The target is the ribonuclease P protein component from Omnitrophica bacterium.

Target sequence: MQFKKGRAVSIRSRKEIEKIIQESKKYRTNNFLVSVRRNNSEEMRYAIVIPKKKIKKAVPRSRLRRLLREALFTRSLKLKGNDILCLVIRPLDVKGLDFQDVYRELNVVLDKIGNSN

Starting binder sequence: DDDDDLMDELLDLIDEADEAMEKNQKNGEDDEEFNAIWTKIWRKIIQLAFSGDDDDDGAFDIDFFDD

Predicted starting complex, target first:
């Protein structure tokens, strides 16, 4: 039986993002800052933020963004009911980076979210 | 450029927060100081991302995913 990923809905409103930042718990990994808040829906909502100074070329930024999105979507069923903001805070050598590297690092934080219900 | 200066200032703030946390050996749990530091940094990022003074060539690449 195939594992079913939950639907994820992006976070678009500036006011909503600022409210999430105010009310969220913050988690830090080597390369990411993750802000998490319970929402009132049955879906995971998320935003990915990459400073251009940390990763200056557009293609690596797009690849890192896709890796992060896929990592969140892989956990989306367990992350239902949470707003997640993910900031890249360090330069990364995206060229040698694969999905498992990103997923493993994010899971340190994402496991804490699932356990603290 | 003025946007580059603000971005450099923000990245310096992030590095200073990391150094302060390393010195204090913070765990990143329900620590109010950790939460306050990173809340300030997030707010500055959002202010810069949504300024809207210029075109959308800002200092940040923010992805909001809509279906």
């Amino acid at each position: 039986m195939q594992f079913k990923k939950g639907r994820a809905v992006s976070i678009r409103s500036r006011k909503e993002i600022e409210k999430i930042i105010q009310e969220s718990k913050k988690y830090r990994t080597n390369n990411f800052l993750v802000s998490v808040r319970r929402n009132n829906s049955e879906e995971m909502r998320y935003a990915i933020v990459i400073p251009k100074k940390k990763i200056k070329k557009a293609v690596p930024r797009s690849r890192l963004r896709r890796l992060l999105r896929e990592a969140l979507f892989t956990r989306s069923l367990k992350l239902k009911g949470n707003d997640i903001l993910c900031l890249v805070i360090r330069p990364l050598d995206v060229k040698g980076l694969d999905f498992q590297d990103v997923y493993r690092e994010l899971n340190v934080v994402l496991d804490k979210i699932g356990n603290s219900n | 450029d003025d946007d580059d200066d603000l971005m450099d200032e923000l990245l310096d703030l992030i590095d200073e927060a990391d150094e302060a946390m390393e010195k204090n050996q913070k765990n990143g749990e329900d620590d109010e100081e950790f939460n306050a530091i990173w809340t300030k940094i997030w707010r500055k990022i959002i202010q810069l991302a949504f300024s809207g003074d210029d075109d959308d060539d800002g200092a940040f690449d923010i992805d909001f995913f809509d279906d």

Every structure and outcome here comes from a prediction model, and no binding was measured.

The first mutant of the starting binder carries D30G, I46V and D61L. Loop residue D30 forms a salt bridge with the target's K25, and I46 in helix 2 rests against I17 and I21. D61, in the binder's strand, pairs its backbone with the target's I50, touches K52 and makes salt bridges with R61 and R65. The mutant ranks worse, so the starting design remains the current lead. No reliable pose emerges, though removing charge pairs while shrinking a hydrophobic side chain could explain the loss.

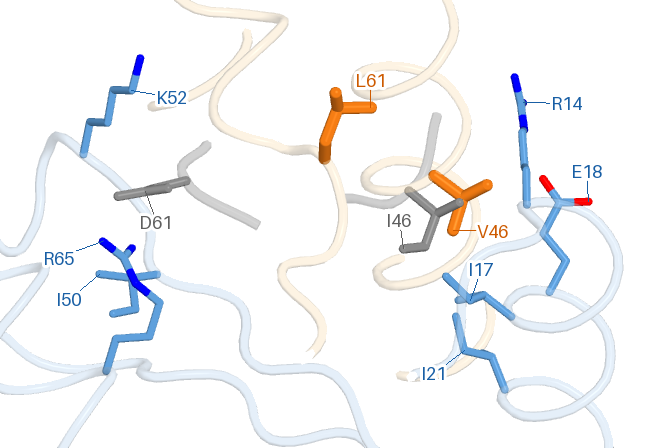
D61L and I46V laid onto the earlier pose near target I17, I21, I50 and R65, with old side chains gray, new ones orange and target residues blue. Each close-up shows one of several predicted models, with close polar atoms joined by dashes; the text counts only contacts that most of the models share.

Next come D4N, R43K and D66S. D4 in helix 1 touches the target's K53, R43 in helix 2 hydrogen-bonds to Q22, and D66 in the tail grazes R12. The ranking is essentially unchanged, and the current lead stays. N4 and S66 have no consistent partners, but K43 keeps the bond to Q22, suggesting that either long, basic donor can serve there.

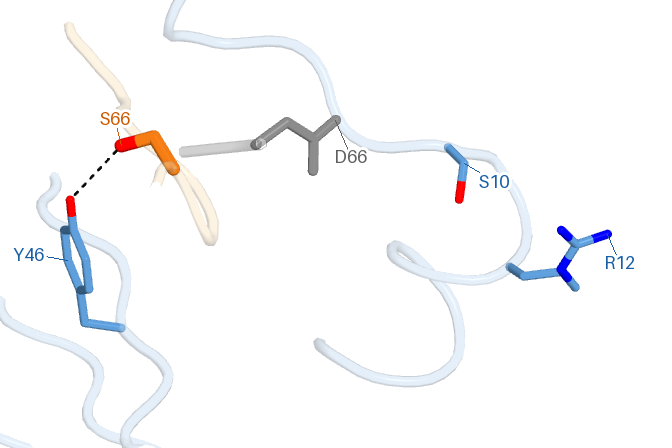
D66S beside target S10, R12 and Y46.

I45W, F60S and D66T alter a helix 2 residue lying on the target's L87, a strand residue covering V49 and P51, and the tail's light contact with R12. This mutant comes out behind in the prediction and is dropped. Its placement is uncertain, but serine would leave a nonpolar patch uncovered, and tryptophan may crowd L87.

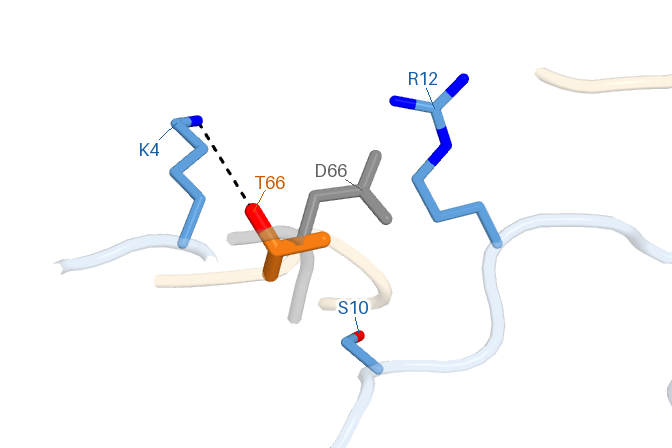
D66T with target K4, S10 and R12.

I45S, F60W and D61M revisit the contacts with the target's L87, with V49 and P51, and with the I50 backbone and nearby arginines. The prediction is about level, leaving the current lead in place. The binder shifts: S45 still meets L87, W60 retains V49, and M61 only brushes I48 and R65. D61 is evidently dispensable in this altered pose, although nothing is gained overall.

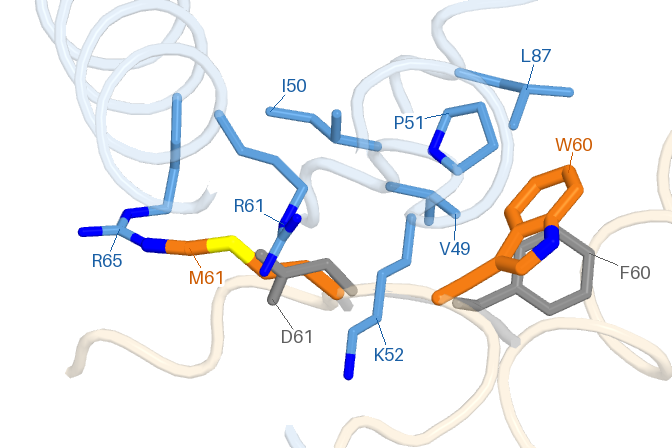
F60W and D61M among target V49, I50, P51, R61 and R65.

Another mutant combines E33S, D63E and F65S. E33 in helix 2 has no regular target partner. Strand residue D63 pairs with the backbone of the target's I48 and forms a salt bridge with R65, while F65 leans on Y46 and R69. The set is predicted to stabilize the complex and becomes the current lead. S33 remains out of contact, but the longer E63 adds a salt bridge to R69 and a hydrogen bond to Y46. S65 touches R45 and bonds to the Y46 backbone, plausibly extending the pairing between the two proteins' strands.

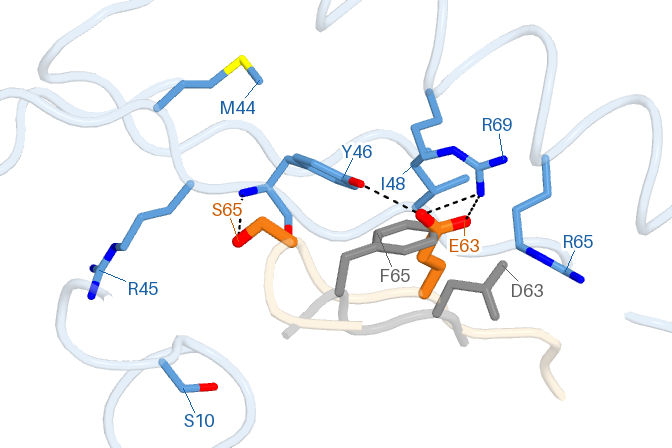
F65S and D63E alongside target R45, Y46, I48, R65 and R69.

A59Y, D61P and E63I fall along that pairing, where the old residues bond to the backbones of the target's K52, I50 and I48, respectively. D61 and E63 also engage its arginines. The result is a large predicted loss, with no dependable pose, and the mutant is discarded. Proline lacks the amide hydrogen used in strand pairing, making it a natural suspect, although both acidic side chains disappear too.

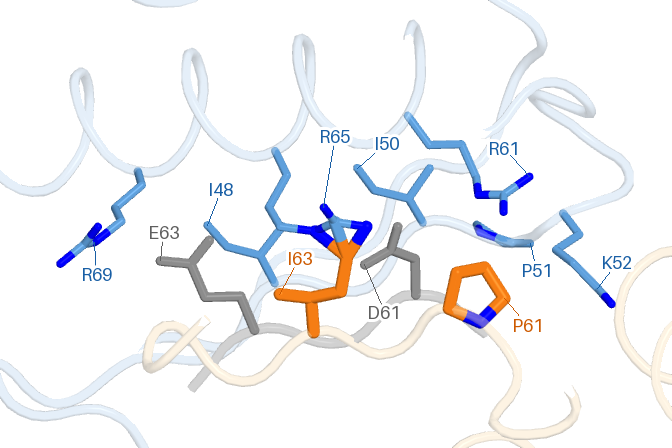
D61P and E63I facing target I48, I50, R61, R65 and R69.

L11I, T39R and F60S are tested together. L11 in helix 1 touches the target's K53 and K54, T39 in helix 2 meets I21 and hydrogen-bonds to K26, and F60 covers V49 and P51. The mutant ranks far worse and is not kept. The model cannot place it with confidence. Both mutants containing F60S have now lost ground, whereas the one with tryptophan held level, hinting that position 60 needs bulk. Arginine beside the target's K26 may add repulsion.

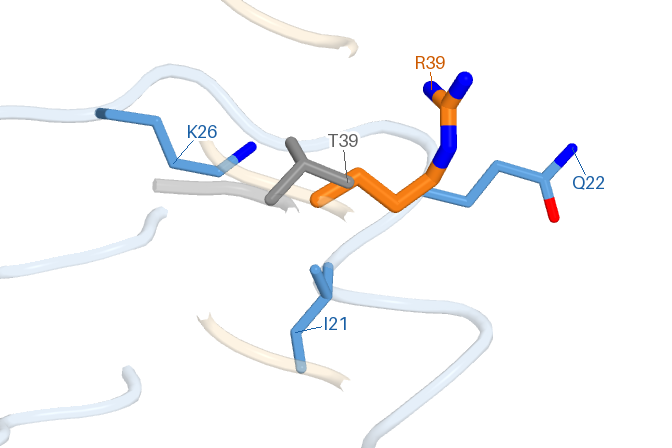
T39R near target I21, Q22 and K26.

With F50M, D61G and S65G, the changes reach a helix 2 ring lying against the target's R14 and I17, and the residues paired with I50 and Y46. This combination is predicted to destabilize the complex severely and is set aside. No convincing pose remains. Glycine can make backbone hydrogen bonds, but its flexibility probably makes an ordered strand more costly to hold.

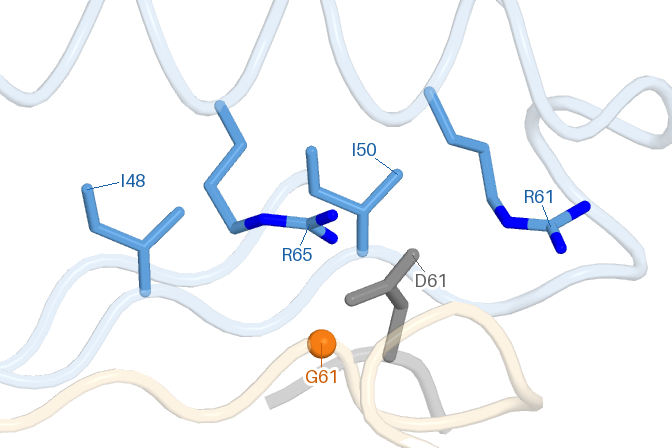
D61G with target I48, I50, R61 and R65.

In the mutant with D4E, E29V and S65F, D4 starts from a salt bridge with the target's K53, loop residue E29 from one with K112, and S65 from its bonds to Y46. It ranks worse, so the current lead stands. The pose is unresolved, but restoring phenylalanine removes the hydroxyl available to bond with the target's backbone, which may contribute.

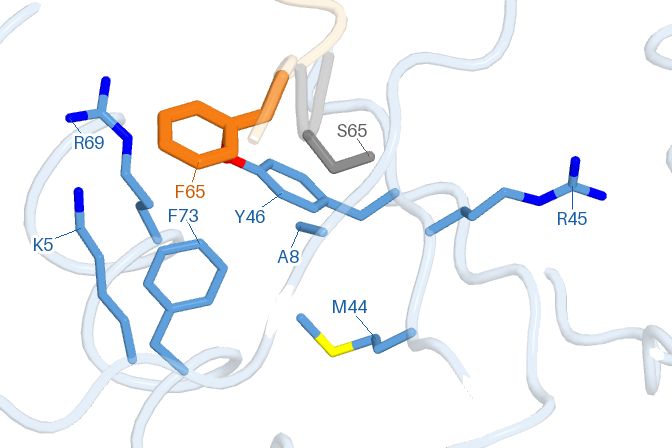
S65F near target M44, R45, Y46 and R69.

L11Y, W42M and D56S follow. L11 lies against the target's K53 and K54, and loop residue D56 has no lasting contact. W42 in helix 2 sits among the target's I21, L33, V49, L85 and L87 and hydrogen-bonds to S35. A predicted gain makes this the current lead. Y11 keeps K54, and S56 just reaches K52. M42 gives up V49 and the hydrogen bond but touches K26, S35 and the rest of the hydrophobic patch. Flexible methionine may fit this surface more easily, though its share of the gain is not isolated.

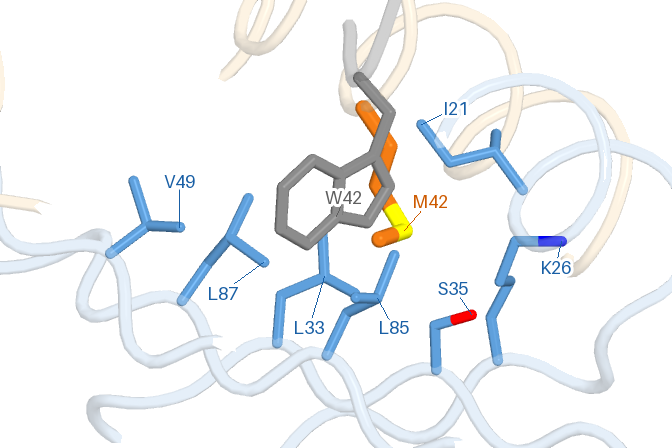
W42M amid target I21, K26, L33, S35, V49, L85 and L87.

A59L is made alone, at the loop residue whose backbone bonds to the target's K52. It comes out ahead in the prediction and joins the current lead. The backbone bond persists, and elsewhere the binder's N35 gains a hydrogen bond to K26. Leucine makes no new target contact here, so the contacts do not readily explain the improvement.

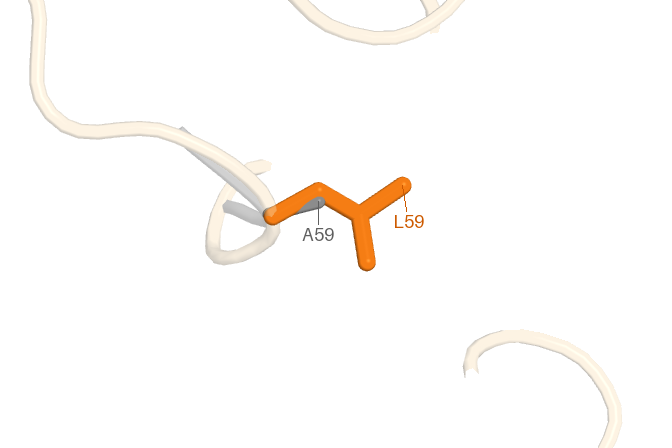
A59L, with no target residue close enough to be drawn.

The next substitutions are F34Q, T39W and D61W. F34 in helix 2 lies along the target's K26, Y27 and R28, and T39 hydrogen-bonds to K26. D61 pairs with I50 and now forms salt bridges with K52, R61 and R65. The mutant ranks worse and is abandoned. Q34 loses contact, W39 touches K26 without the hydrogen bond, and W61 keeps the backbone pairing without the salt bridges. The added rings apparently fail to repay the lost packing and polar interactions.

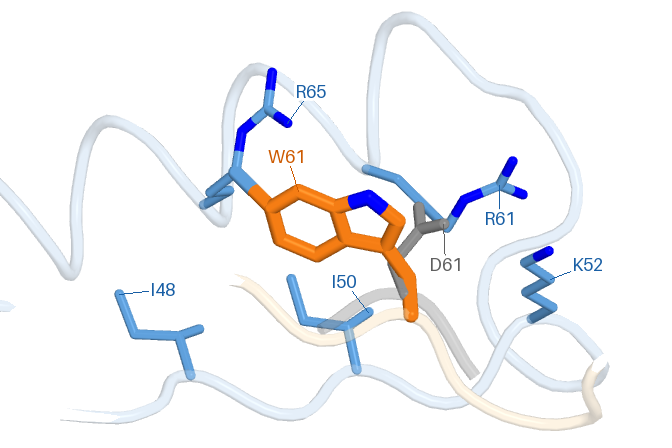
D61W beside target I50, K52, R61 and R65.

I46T, F50H and F64V all affect residues touching the target's I17. I46 also meets I21, F50 meets R14, and strand residue F64 meets I11, R12 and A47. The prediction puts this mutant far behind, and it goes no further. There is no trustworthy pose, but making these side chains smaller or more polar probably weakens a shared hydrophobic cluster.

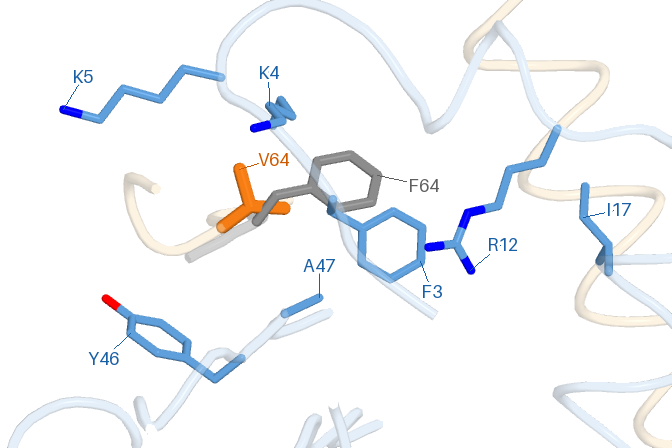
F64V with target R12, I17, Y46 and A47.

I14L, I45E and E63K come next. I14 in helix 1 touches the target's I89, I45 touches L87, and E63 engages Y46, I48, R65 and R69. The mutant ranks much worse, has no well-defined pose and is rejected. Position 45 accepted serine earlier, but a charge against leucine may be harder to accommodate. K63 also puts a positive charge near arginines, though its separate effect is unknown.

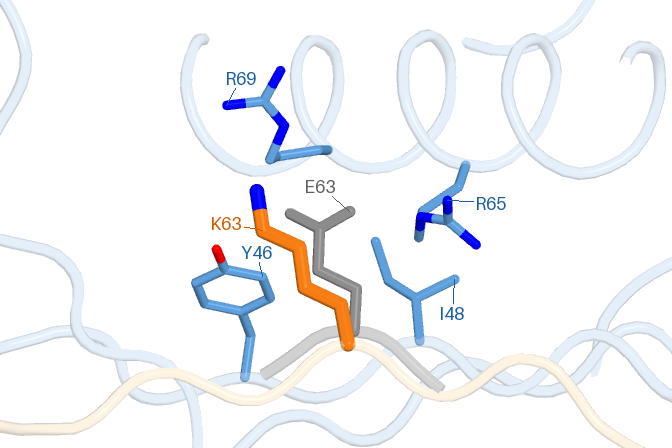
E63K near target Y46, I48, R65 and R69.

N35W, L59V and D61Q replace a helix 2 residue hydrogen-bonded to the target's K26, the backbone partner of K52, and the acid that reaches K52, R61 and R65. A large predicted loss leaves the current lead unchanged. W35 spreads over K26, Y27 and L33, V59 keeps its backbone bond, and Q61 retains I50 while hydrogen-bonding to R61 and S62. The binder shifts, and helix 1 rearranges its contacts with K53 and K54. That displacement and the lost charge at position 61 may together outweigh the new interactions.

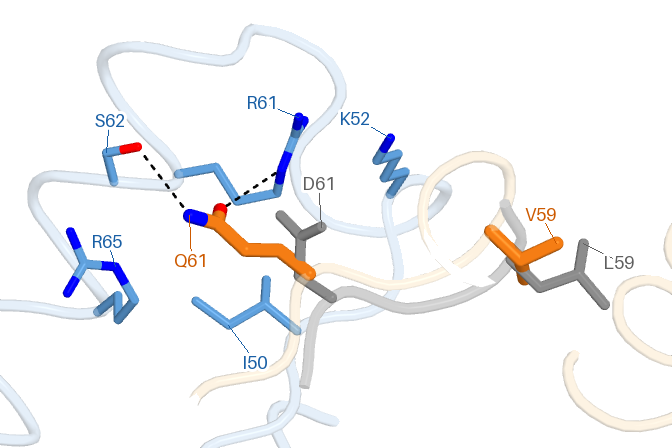
D61Q and L59V with target I50, K52, R61, S62 and R65.

Now consider E29P, F50Y and E63R. E29 touches the target's Y27 and forms a salt bridge with K112, and F50 rests on R14 and I17. E63 pairs with I48, hydrogen-bonds to Y46 and makes salt bridges with R65 and R69. This mutant ranks better and takes over as the current lead. P29 lies against K25 and Y27, perhaps stiffening its loop. Y50 hydrogen-bonds to the R12 backbone and touches S13 and R14, while the binder's D66 gains a salt bridge to R12. R63 keeps the I48 pairing but sits against the like-charged R65. Its contacts do not explain a gain, and the other substitutions may be carrying it.

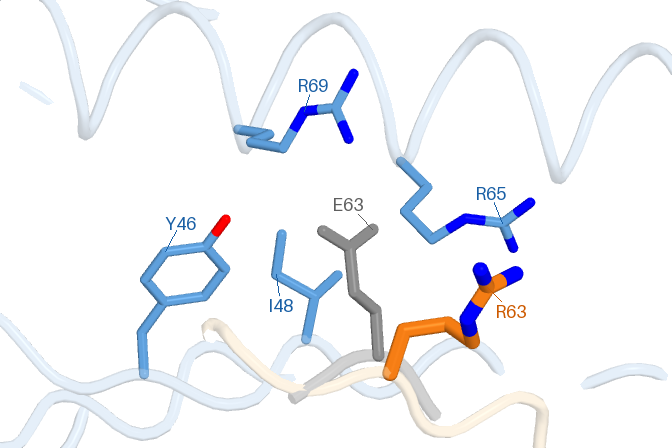
E63R alongside target Y46, I48, R65 and R69.

D18Q, Q25G and R43L change a helix 1 acid bridging the target's R28 and R90, a loop residue with no stable contact, and the donor to Q22. The mutant comes out behind in the prediction and is not adopted. Q18 only skims the arginines, G25 still has no partner, and L43 rests on the target's E18, I21 and Q22. The binder's D15 and D30 also lose their salt bridges, so weaker charge pairing is a plausible cause.

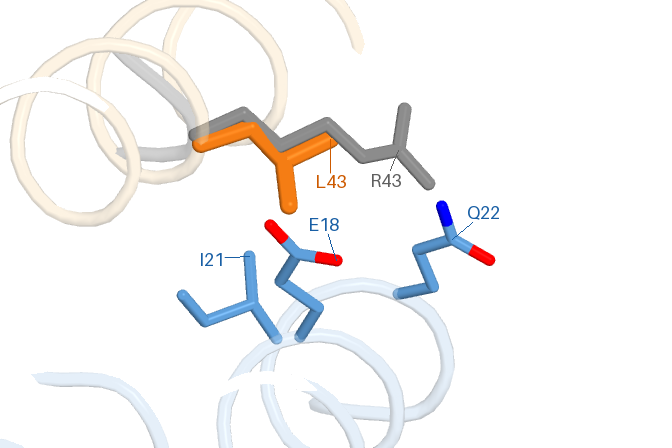
R43L beside target E18, I21 and Q22.

E22D, D30V and D67Q involve a helix 1 residue with no steady partner and the loop and tail residues that form salt bridges with the target's K25 and R12. They are predicted to destabilize the complex and are not carried forward. D22 reaches R28 and R90, and V30 bonds to the K26 backbone and touches Y27, but Q67 scarcely meets V9 and R12. The binder's D4 and M7 also lose K53. The new contacts seem insufficient to replace those surrendered.

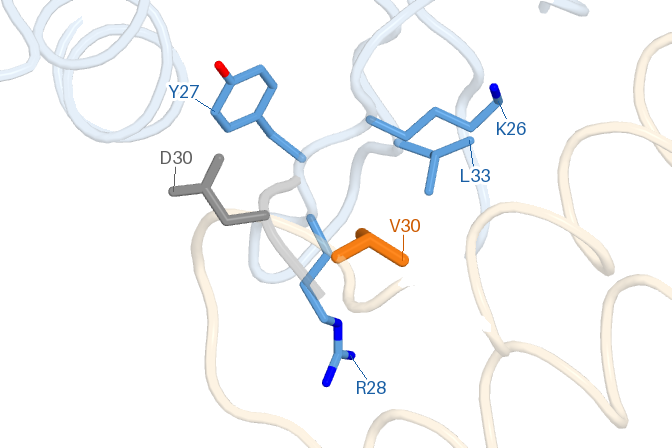
D30V near target K26, Y27, R28 and L33, with the old binder laid onto the new pose.

Y11M, R63E and D67Q are then combined. Y11 now touches the target's K54 and I89 and hydrogen-bonds to the I89 backbone. R63 pairs with I48 beside R65, and D67 forms its salt bridge with R12. The mutant ranks far worse, and the current lead is retained. E63 recovers its bonds to Y46, R65 and R69, but M11 loses contact and Q67 touches R12 without a salt bridge. Since glutamate served in earlier leads, the losses at positions 11 and 67 are the likelier explanation.

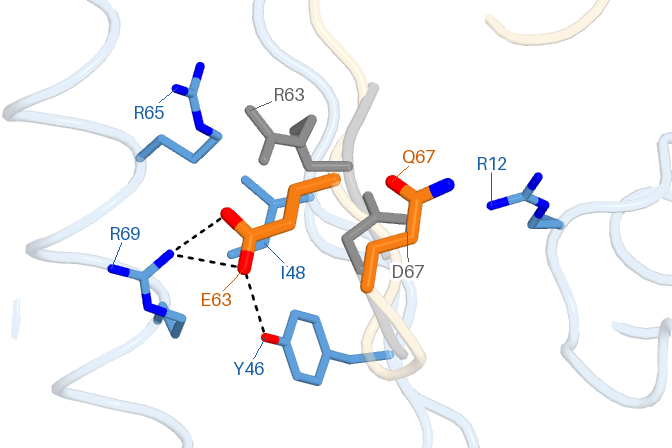
R63E and D67Q with target R12, Y46, I48, R65 and R69.

The best design overall carries L11Y, E29P, E33S, W42M, F50Y, D56S, A59L, D63R and F65S. It ranks far better than the start, and its interface is predicted with confidence.

Final binder sequence: DDDDDLMDELYDLIDEADEAMEKNQKNGPDDESFNAIWTKIMRKIIQLAYSGDDDSDGLFDIRFSDD

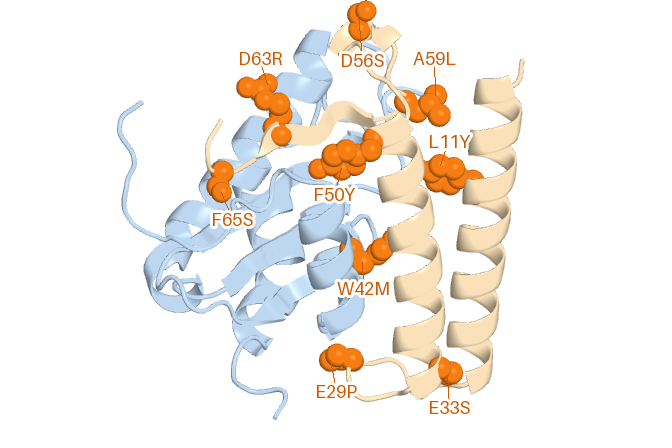
The final complex, with the target pale blue, the binder pale orange and side chains that differ from the start as orange spheres.

For this target, the predictions favor a binder that pairs a strand with the target's backbone while laying a helix across its hydrophobic surface. Binder positions 59, 61, 63 and 65 carry the pairing to K52, I50, I48 and Y46. Leucine is favored over alanine at 59, the only substitution tested alone, and serine suits 65. Aspartate is the best-supported choice at 61, although one methionine mutant holds level. Both glutamate and arginine appear in improved designs at 63, so charge alone does not decide that position.

The packing favors aromatic rings at binder positions 34, 38, 60 and 64, methionine at 42 and isoleucine at 46. Tyrosines at 11 and 50 combine packing with hydrogen bonds to the target's backbone. Around the edges, the predictions favor acids at 18, 30 and 67, facing the target's R28 and R90, K25, and R12, along with polar side chains at 35, 39 and 43 for K26 and Q22.

They disfavor mutants that put proline or glycine in the pairing strand, shrink the side chains at 46, 60 or 64, place an acid against the target's L87, or remove several salt bridges together. Most of these preferences are inferred from grouped substitutions, so each is less certain than the ranking of its mutant.